Binder edits against a VOC domain-containing protein

The starting design was a 77-residue minibinder set against a VOC domain-containing protein. All structures and binding effects described here were computed, not measured.

Target sequence: MAYYETNPRRNSLLGHLSFGVKSMSTCEPFYDAILAPFGIVQVFRNAPRSSAATTCGWGYGSSEPFTLFESPEAAPHGKRTHLAFNAPSRVAVKSFYEAALKNGGTSDGEPGLRTLYGENYYACFVFDPEGHRLEAVFQDPEAEQQ

Starting binder sequence: MKRLSEEEKERLRQVILDLVAKSSDPSFRARSREILARFRKGNQLAQYGLLVYYQAKEEGLDEESLEDFKRKVDEIT

Predicted starting complex, target first:
């Protein structure tokens, strides 16, 4: 049997995500702030004294599904690329959005229903300080059972 | 937000936990206690405090409790 079919701890198709940023001093506090409403903490930080890249990972327990690497060669995402985080509530979507705007992000769509994507699709869209496009989304699990 | 001392972070954590305790949602209370114990940075504590504030508003907690929370947070941060 395939791993995804027999592993009861399977969560999603993606095991983890990482990308580069040019300034960890800018991006670290941004991601700390926007992920806090989801209960996601920084679980790993490696800031070598030399020119080696600073690395920050966020997650829970021993899991770090989201990691940033500092690199002067980092490039912004392509125009059509974005990352969607699963939020645990509509209040968390709103808090994510406000944290982003207060910490150097910009709006790409206020919190609200996106009924074209689903009956209870509640989401917001922002850019991080380096122009990476992000989404926070809450979907009512009970509505999806219908 | 200014950098918080370890004592100020602990005071902030307790202020947030006090509002969490007033939530009518037992799952939110349990999850928040676990999450707040893990935050080490003042900005994450403050952002989670804001989440707890909005949750309390949505649950319809009295305005005096909400105002008391904001005042205590402002005194620390």
């Amino acid at each position: 049997m395939a791993y995804y079919e027999t592993n009861p701890r399977r969560n999603s198709l993606l095991g983890h995500l990482s990308f580069g940023v040019k300034s960890m001093s800018t991006c670290e506090p941004f991601y700390d702030a926007i992920l806090a409403p989801f209960g996601i903490v920084q679980v790993f930080r490696n800031a070598p004294r030399s020119s080696a890249a600073t690395t920050c990972g966020w997650g829970y327990g021993s899991s770090e599904p989201f990691t940033l690497f500092e690199s002067p060669e980092a490039a912004p995402h392509g125009k059509r690329t974005h990352l969607a985080f699963n939020a645990p509530s509509r209040v968390a979507v709103k808090s994510f959005y406000e944290a982003a705007l207060k910490n150097g992000g910009t709006s790409d769509g206020e919190p609200g229903l996106r009924t074209l994507y689903g009956e209870n699709y509640y989401a917001c869209f922002v850019f991080d300080p380096e122009g990476h496009r992000l989404e926070a989304v809450f979907q009512d699990p009970e509505a999806e059972q219908q | 937000m200014k950098r918080l001392s370890e004592e100020e972070k602990e005071r902030l954590r307790q202020v947030i936990l006090d509002l969490v305790a007033k939530s009518s949602d037992p799952s939110f209370r349990a999850r928040s206690r676990e999450i707040l114990a893990r935050f080490r940075k003042g900005n994450q504590l403050a952002q989670y405090g804001l989440l707890v504030y909005y949750q309390a508003k949505e649950e319809g907690l009295d305005e005096e409790s909400l105002e008391d929370f904001k005042r205590k947070v402002d005194e620390i941060t």

The binder met the target with its second helix, the following loop and its third helix. Binder Ile35 and Arg38 reached target Gly39, and Phe39 and Lys41 extended from the loop toward a target helix and strand. Along the third helix, Gln44, Gln47, Leu51 and Tyr54 faced helical parts of the target, around Asp32 to Pro37 and Val91 to Ala99. Each mutant was compared with the parent sequence, meaning the best design up to that point.

Mutant 1. Q47R replaced a third-helix glutamine that rested against target Ala33 and Ala99. The modelled interface was much less stable, and the edit was dropped. No reliable bound arrangement emerged. A long, charged side chain may have been hard to accommodate between these small nonpolar residues.

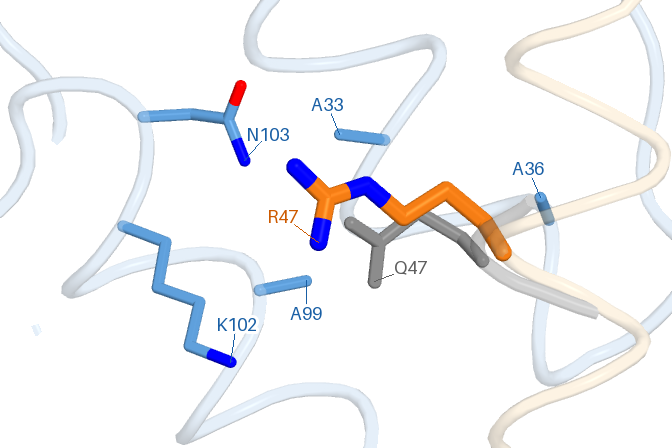
Q47R near target Ala33, Ala36 and Ala99, with the old side chain gray, the new one orange and target residues blue. Each close-up shows one of several predicted models, with close polar atoms joined by dashes; the text counts only contacts that most of the models share.

Mutant 2. Y54H changed a third-helix tyrosine that lay against target Glu98 and hydrogen-bonded to it. Predicted binding improved, and this became the parent sequence. His54 kept the hydrogen bond, while binder Gln47 gained contact with target Ala36 and Pro37, and binder Leu51 lost target Val91. The smaller ring may have let the helix settle differently without giving up its polar partner.

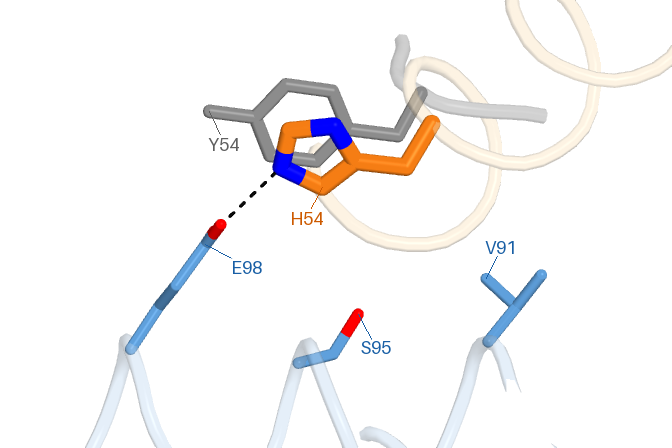
Y54H with target Val91, Ser95 and Glu98.

Mutant 3. Y48F removed the hydroxyl from a third-helix tyrosine touching target Pro37. Computed binding moved in neither direction, and the parent stayed. Phe48 only grazed target Ala36 and Pro37. Binder Leu51 regained target Val91, but binder Gln47 lost target Ala36, Pro37 and Ala99. The hydroxyl appeared dispensable.

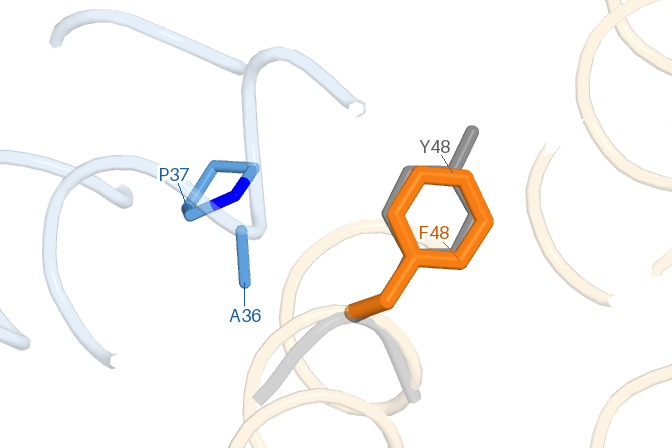
Y48F beside target Ala36 and Pro37.

Mutant 4. L51F altered a third-helix leucine nestled against target Pro37, Ala92 and Ser95. According to the prediction, this mutant bound better than the parent sequence, which it replaced. Phe51 held those contacts and added target Val91, although a salt bridge from binder Glu58 to target Lys94 disappeared. The broader ring probably covered this largely nonpolar patch more fully.

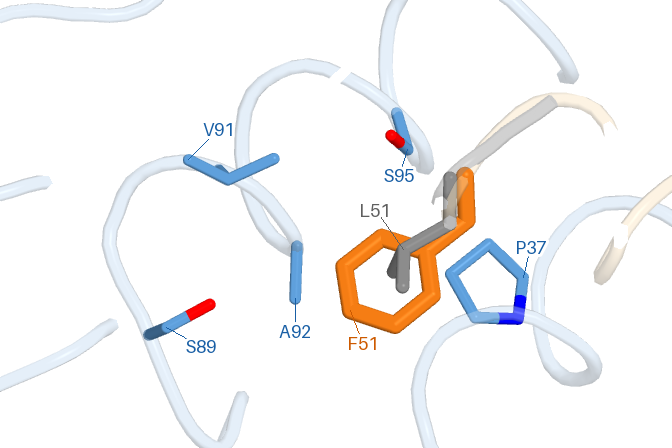
L51F among target Pro37, Val91, Ala92 and Ser95.

Mutant 5. F39Y added a hydroxyl to the loop phenylalanine lying over target Ala36, Gly39 and Val41. The predicted interface was far less stable, and the edit was discarded. Tyr39 kept those contacts and hydrogen-bonded to the backbone of target Ala36 and Ile40. Binder Gln44, however, lost its own contact with that alanine and its bond to that isoleucine. The hydroxyl may have displaced a neighbour while being costly to bury.

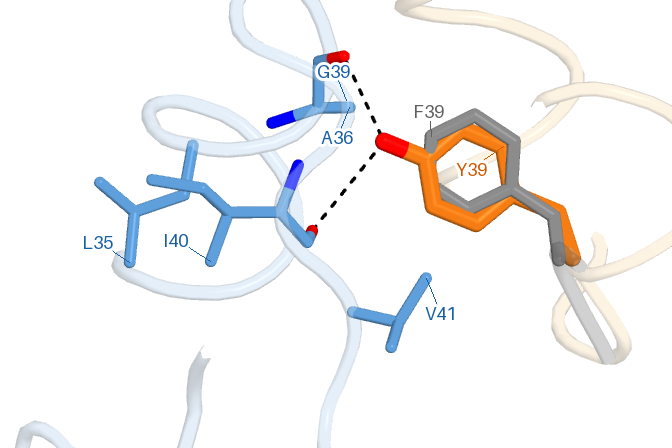
F39Y with target Ala36, Gly39, Ile40 and Val41.

Mutant 6. H54R replaced the histidine that touched and hydrogen-bonded to target Glu98. Predicted binding worsened sharply, so His54 remained. The mutant could not be placed on the target with any certainty. Arginine might seem a natural partner for glutamate, but its length and the positive charge of nearby target Lys94 may have worked against it.

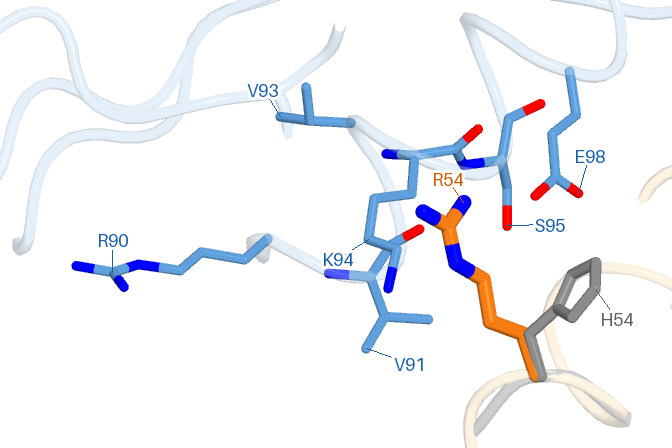
H54R laid onto the earlier design's pose, near target Lys94, Ser95 and Glu98.

Mutant 7. Y48L exchanged the tyrosine next to target Pro37 for a branched aliphatic residue. Computed binding went steeply downward, and Tyr48 was retained. No dependable binding geometry was found. The tyrosine's modest contact with the target did not explain so large an effect.

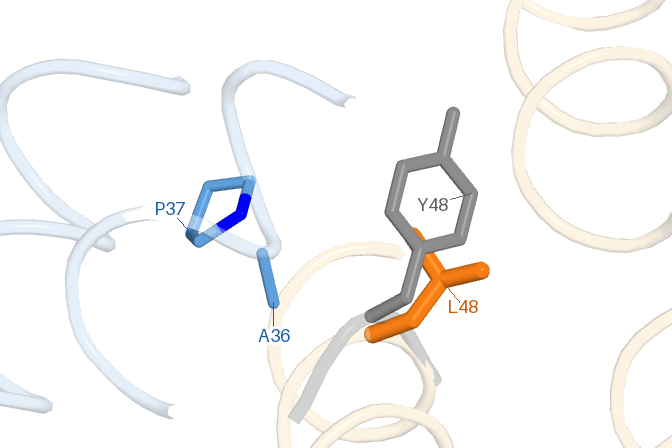
Y48L near target Ala36 and Pro37.

Mutant 8. L50I reshaped a third-helix leucine that just brushed target Lys102. The mutant was predicted to bind about as well as the parent sequence and was not adopted. Ile50 instead brushed target Glu98. Neither isomer engaged much surface, which probably made the branching unimportant.

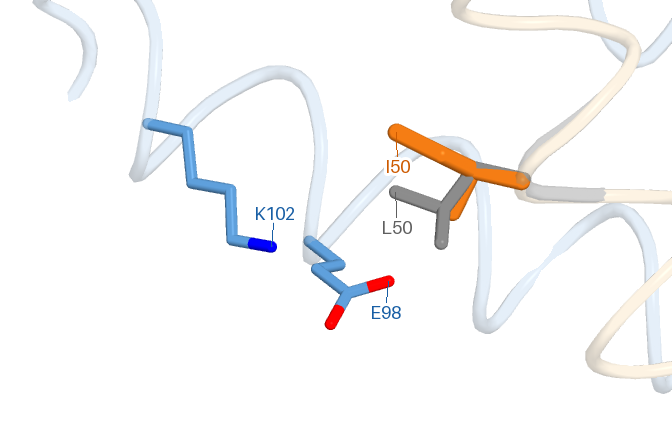
L50I with target Glu98 and Lys102.

Mutant 9. E58L removed the charge from a third-helix glutamate resting against target Val91. The modelled interface was about as stable as before, and Glu58 stayed. Leu58 made only a glancing contact with that valine, apparently too little for its hydrophobicity to help.

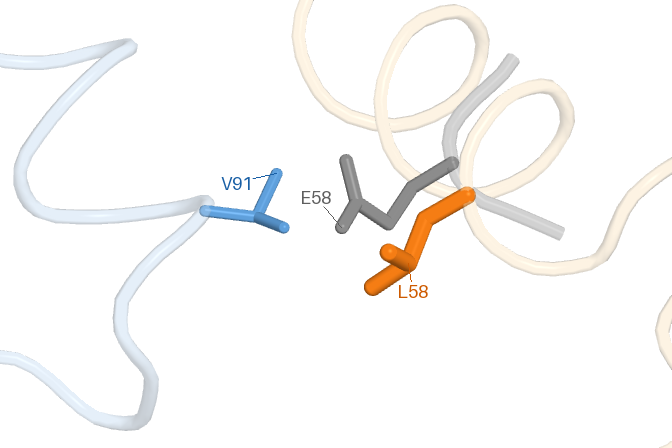
E58L beside target Val91.

Mutant 10. K41E reversed the charge of the loop lysine, which formed salt bridges with target Glu28 and Asp32 and a hydrogen bond with target Gln42. Predicted binding worsened greatly, and the edit was rejected. There was no trustworthy model of the complex. Facing those acidic residues with another carboxylate probably turned attraction into repulsion.

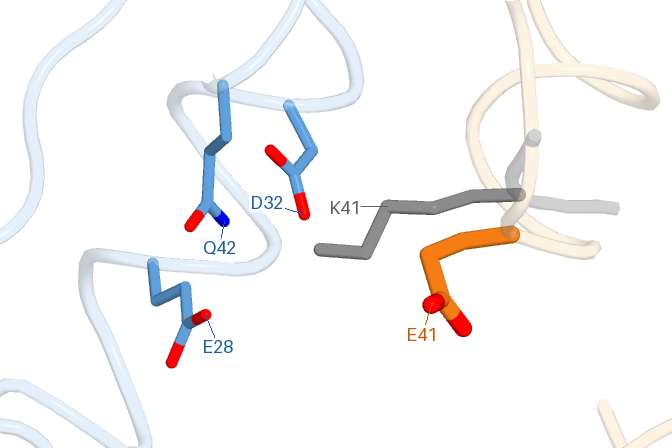
K41E near target Glu28, Asp32 and Gln42.

Mutant 11. K41R swapped the same lysine, partner to target Glu28, Asp32 and Gln42, for another positive residue. Computed binding went downward, and Lys41 stayed. Arg41 preserved the salt bridges but touched target Gln42 without hydrogen-bonding to it, and came close to the like charge of target Arg45. The site seemed to select for the size of the charged group as well as its sign.

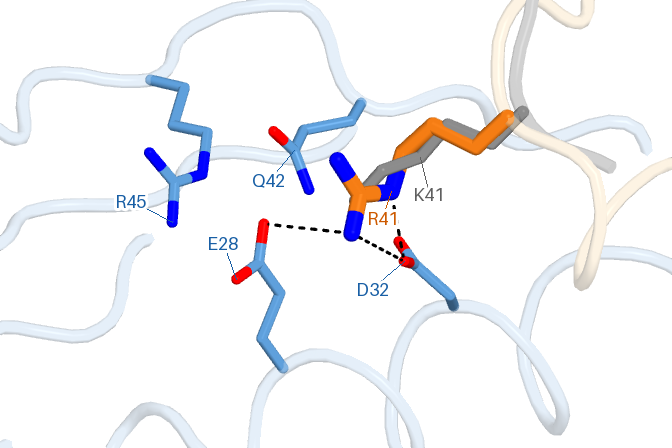
K41R with target Glu28, Asp32, Gln42 and Arg45.

Mutant 12. Q47Y replaced the glutamine then touching target Ala33, Ala36 and Ala99. According to the prediction, it bound better than the parent sequence and became the new parent. Tyr47 lay against target Ala33, Ala99, Lys102 and Asn103, hydrogen-bonding to the asparagine. Binder Asn43 gained a bond to the backbone of target Pro29, and binder Leu50 met target Glu98. Binder Gln44 lost target Ala36 and its bonds to the backbone of target Asp32 and Ile40. An uncharged ring with a polar tip probably suited the alanines and their polar rim as arginine had not.

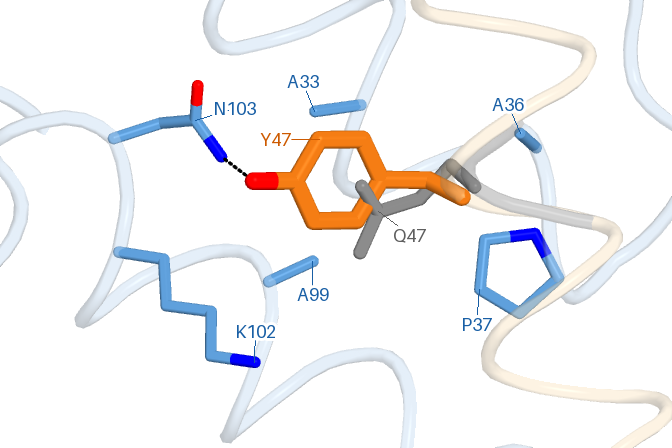
Q47Y among target Ala33, Ala99, Lys102 and Asn103.

Mutant 13. Y48R changed Tyr48, which by then only skimmed target Ala36 and Pro37. Predicted interface stability was essentially unchanged, and the parent was kept. Arg48 leaned on target Ala36 and hydrogen-bonded to the backbone there and at Pro37, while binder Phe39 gained target Ile40. A ring was thus not essential in this parent. Arginine and the aromatics may share a reach or flatness that leucine lacked.

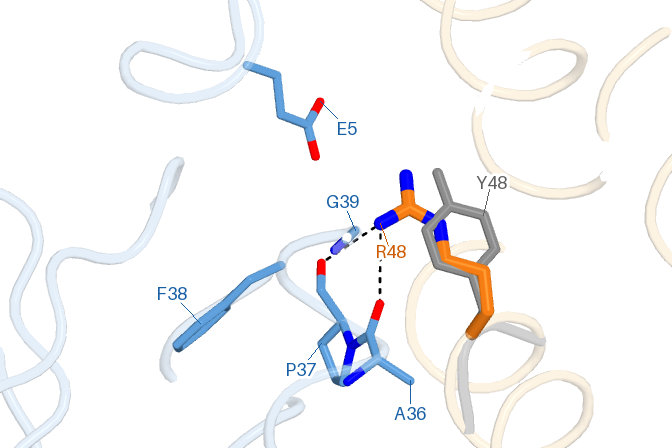
Y48R with target Ala36, Pro37, Phe38 and Gly39.

Mutant 14. Y48F was tried again, now alongside Phe51 and Tyr47, on the tyrosine at the edge of target Ala36 and Pro37. Predicted binding held, and the edit was not carried forward. Phe48 rested against target Ala36, and the hydroxyl again seemed to contribute little.

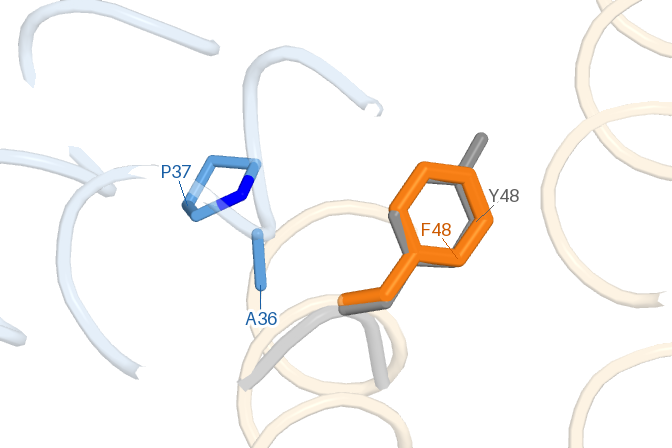
Y48F next to target Ala36 and Pro37.

Mutant 15. Q44K put a positive charge in place of the third-helix glutamine lying against target Asp32. Computed binding went strongly downward, so Gln44 remained. Lys44 formed a salt bridge with that aspartate, but binder Lys41 lost its close packing there and its hydrogen bond to target Gln42. The new lysine probably competed with one that was already well placed.

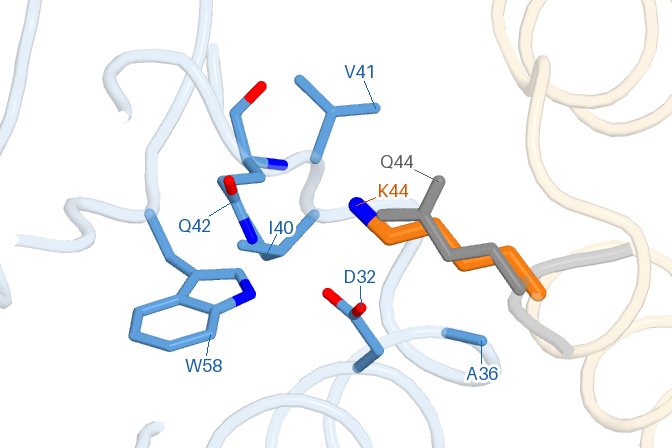
Q44K with target Asp32, Ala36 and Gln42.

Mutant 16. F51D substituted aspartate for the ring covering target Pro37, Val91, Ala92 and Ser95. This mutant was predicted to bind far worse than the parent sequence and was set aside. Asp51 still touched target Pro37 and hydrogen-bonded to Ser95, but lost Val91 and Ala92. The bond probably could not repay the lost nonpolar contact and the cost of burying a charge.

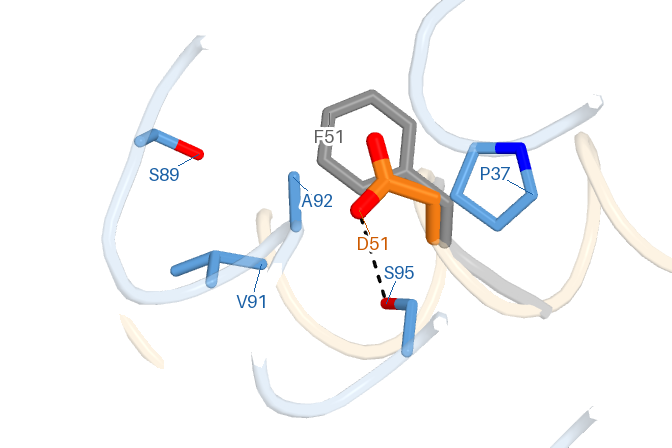
F51D among target Pro37, Val91, Ala92 and Ser95.

Mutant 17. R38L replaced a second-helix arginine that by then made only faint contact with target Val41. The modelled interface was about as stable as the parent's, and Arg38 stayed. Leu38 settled against target Val41 and Tyr60. Since this brought no clear gain, the position was probably peripheral.

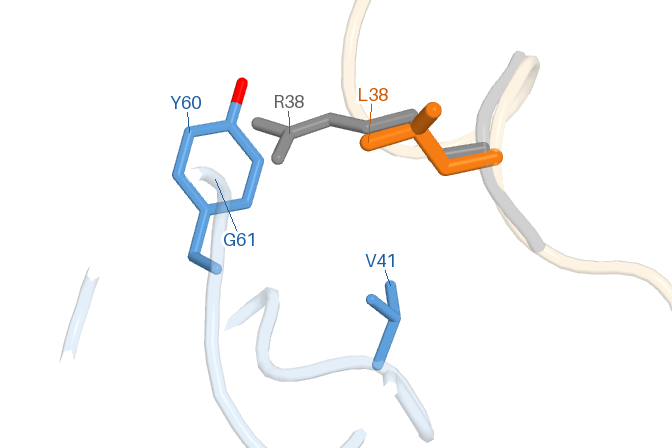
R38L with target Val41 and Tyr60.

Mutant 18. K41H put histidine in place of the lysine linked to target Glu28, Asp32 and Gln42. Predicted binding worsened, and the lysine was kept. His41 offered only a hydrogen bond to target Asp32. Binder Asn43 gained a bond to target Asn103 and binder Tyr48 gained contact with target Ala36, while binder Phe39 lost target Gly39. A shorter, mostly neutral side chain apparently could not replace the salt bridges.

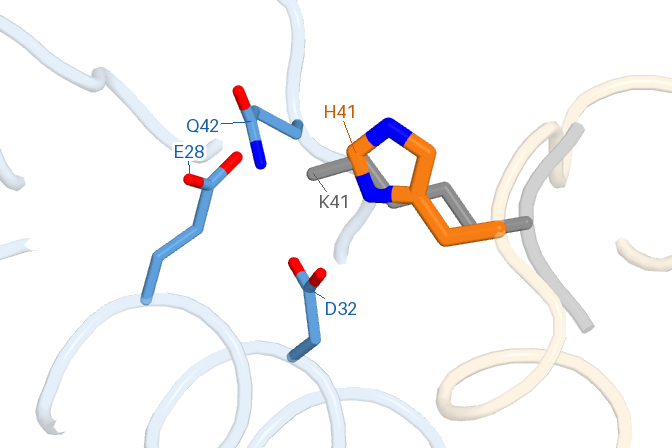
K41H with target Glu28, Asp32 and Gln42.

Mutant 19. E58L was repeated in the parent containing Tyr47, where Glu58 still touched target Val91. Computed binding showed no clear direction, and the parent was unchanged. Leu58 grazed target Val91 and Gln146, and binder Phe51 lost target Ser95. Leucine again seemed to find little surface to bury.

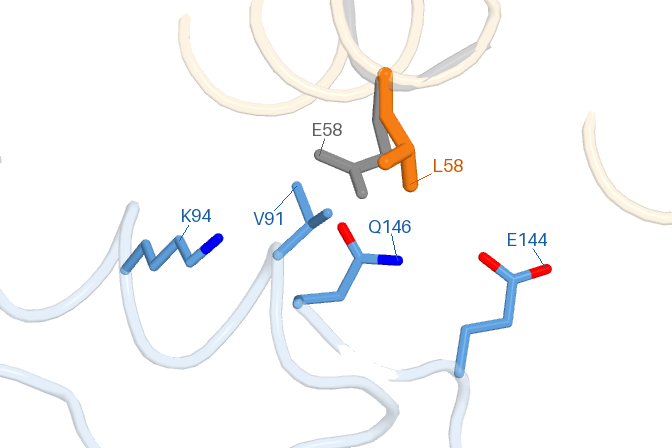
E58L near target Val91, Lys94 and Gln146.

The best design overall was mutant 12, carrying Y54H, L51F and Q47Y. It was predicted to bind far better than the starting design, and its interface was modelled with confidence.

Final binder sequence: MKRLSEEEKERLRQVILDLVAKSSDPSFRARSREILARFRKGNQLAYYGLFVYHQAKEEGLDEESLEDFKRKVDEIT

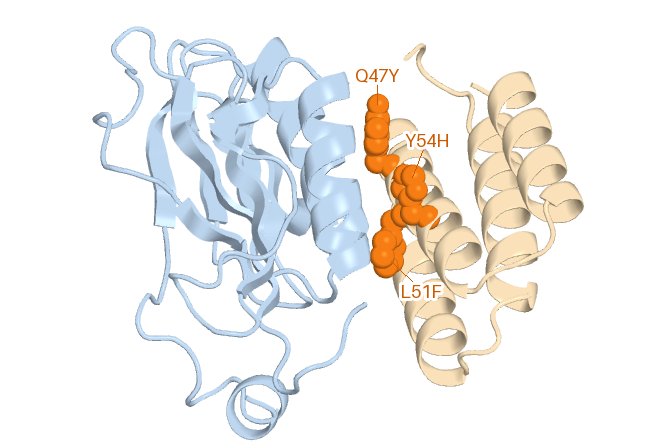
The final complex, with the target pale blue, the binder pale orange and side chains that differ from the start shown as orange spheres.

Against this target, the predictions favored an interface carried by the binder's loop and third helix. In the loop, they favored phenylalanine at 39 over target Ala36, Gly39 and Val41, and lysine at 41 between target Glu28, Asp32 and Gln42. Along the helix, they favored neutral glutamine at 44, tyrosine at 47 reaching from the target's alanines to its Asn103, a large nonpolar ring at 51 over target Pro37, Val91 and Ala92, and compact histidine at 54 bonding to target Glu98. Binder positions 38, 50 and 58 tolerated the edits tried, and 48 accepted tyrosine, phenylalanine or arginine.

The predictions disfavored arginine at binder positions 47 and 54, lysine at 44, aspartate at 51, leucine at 48, tyrosine at 39 and every replacement tried for Lys41. An added hydrogen bond or salt bridge was not enough on its own, particularly where it displaced a neighbour's contacts or gave up nonpolar coverage.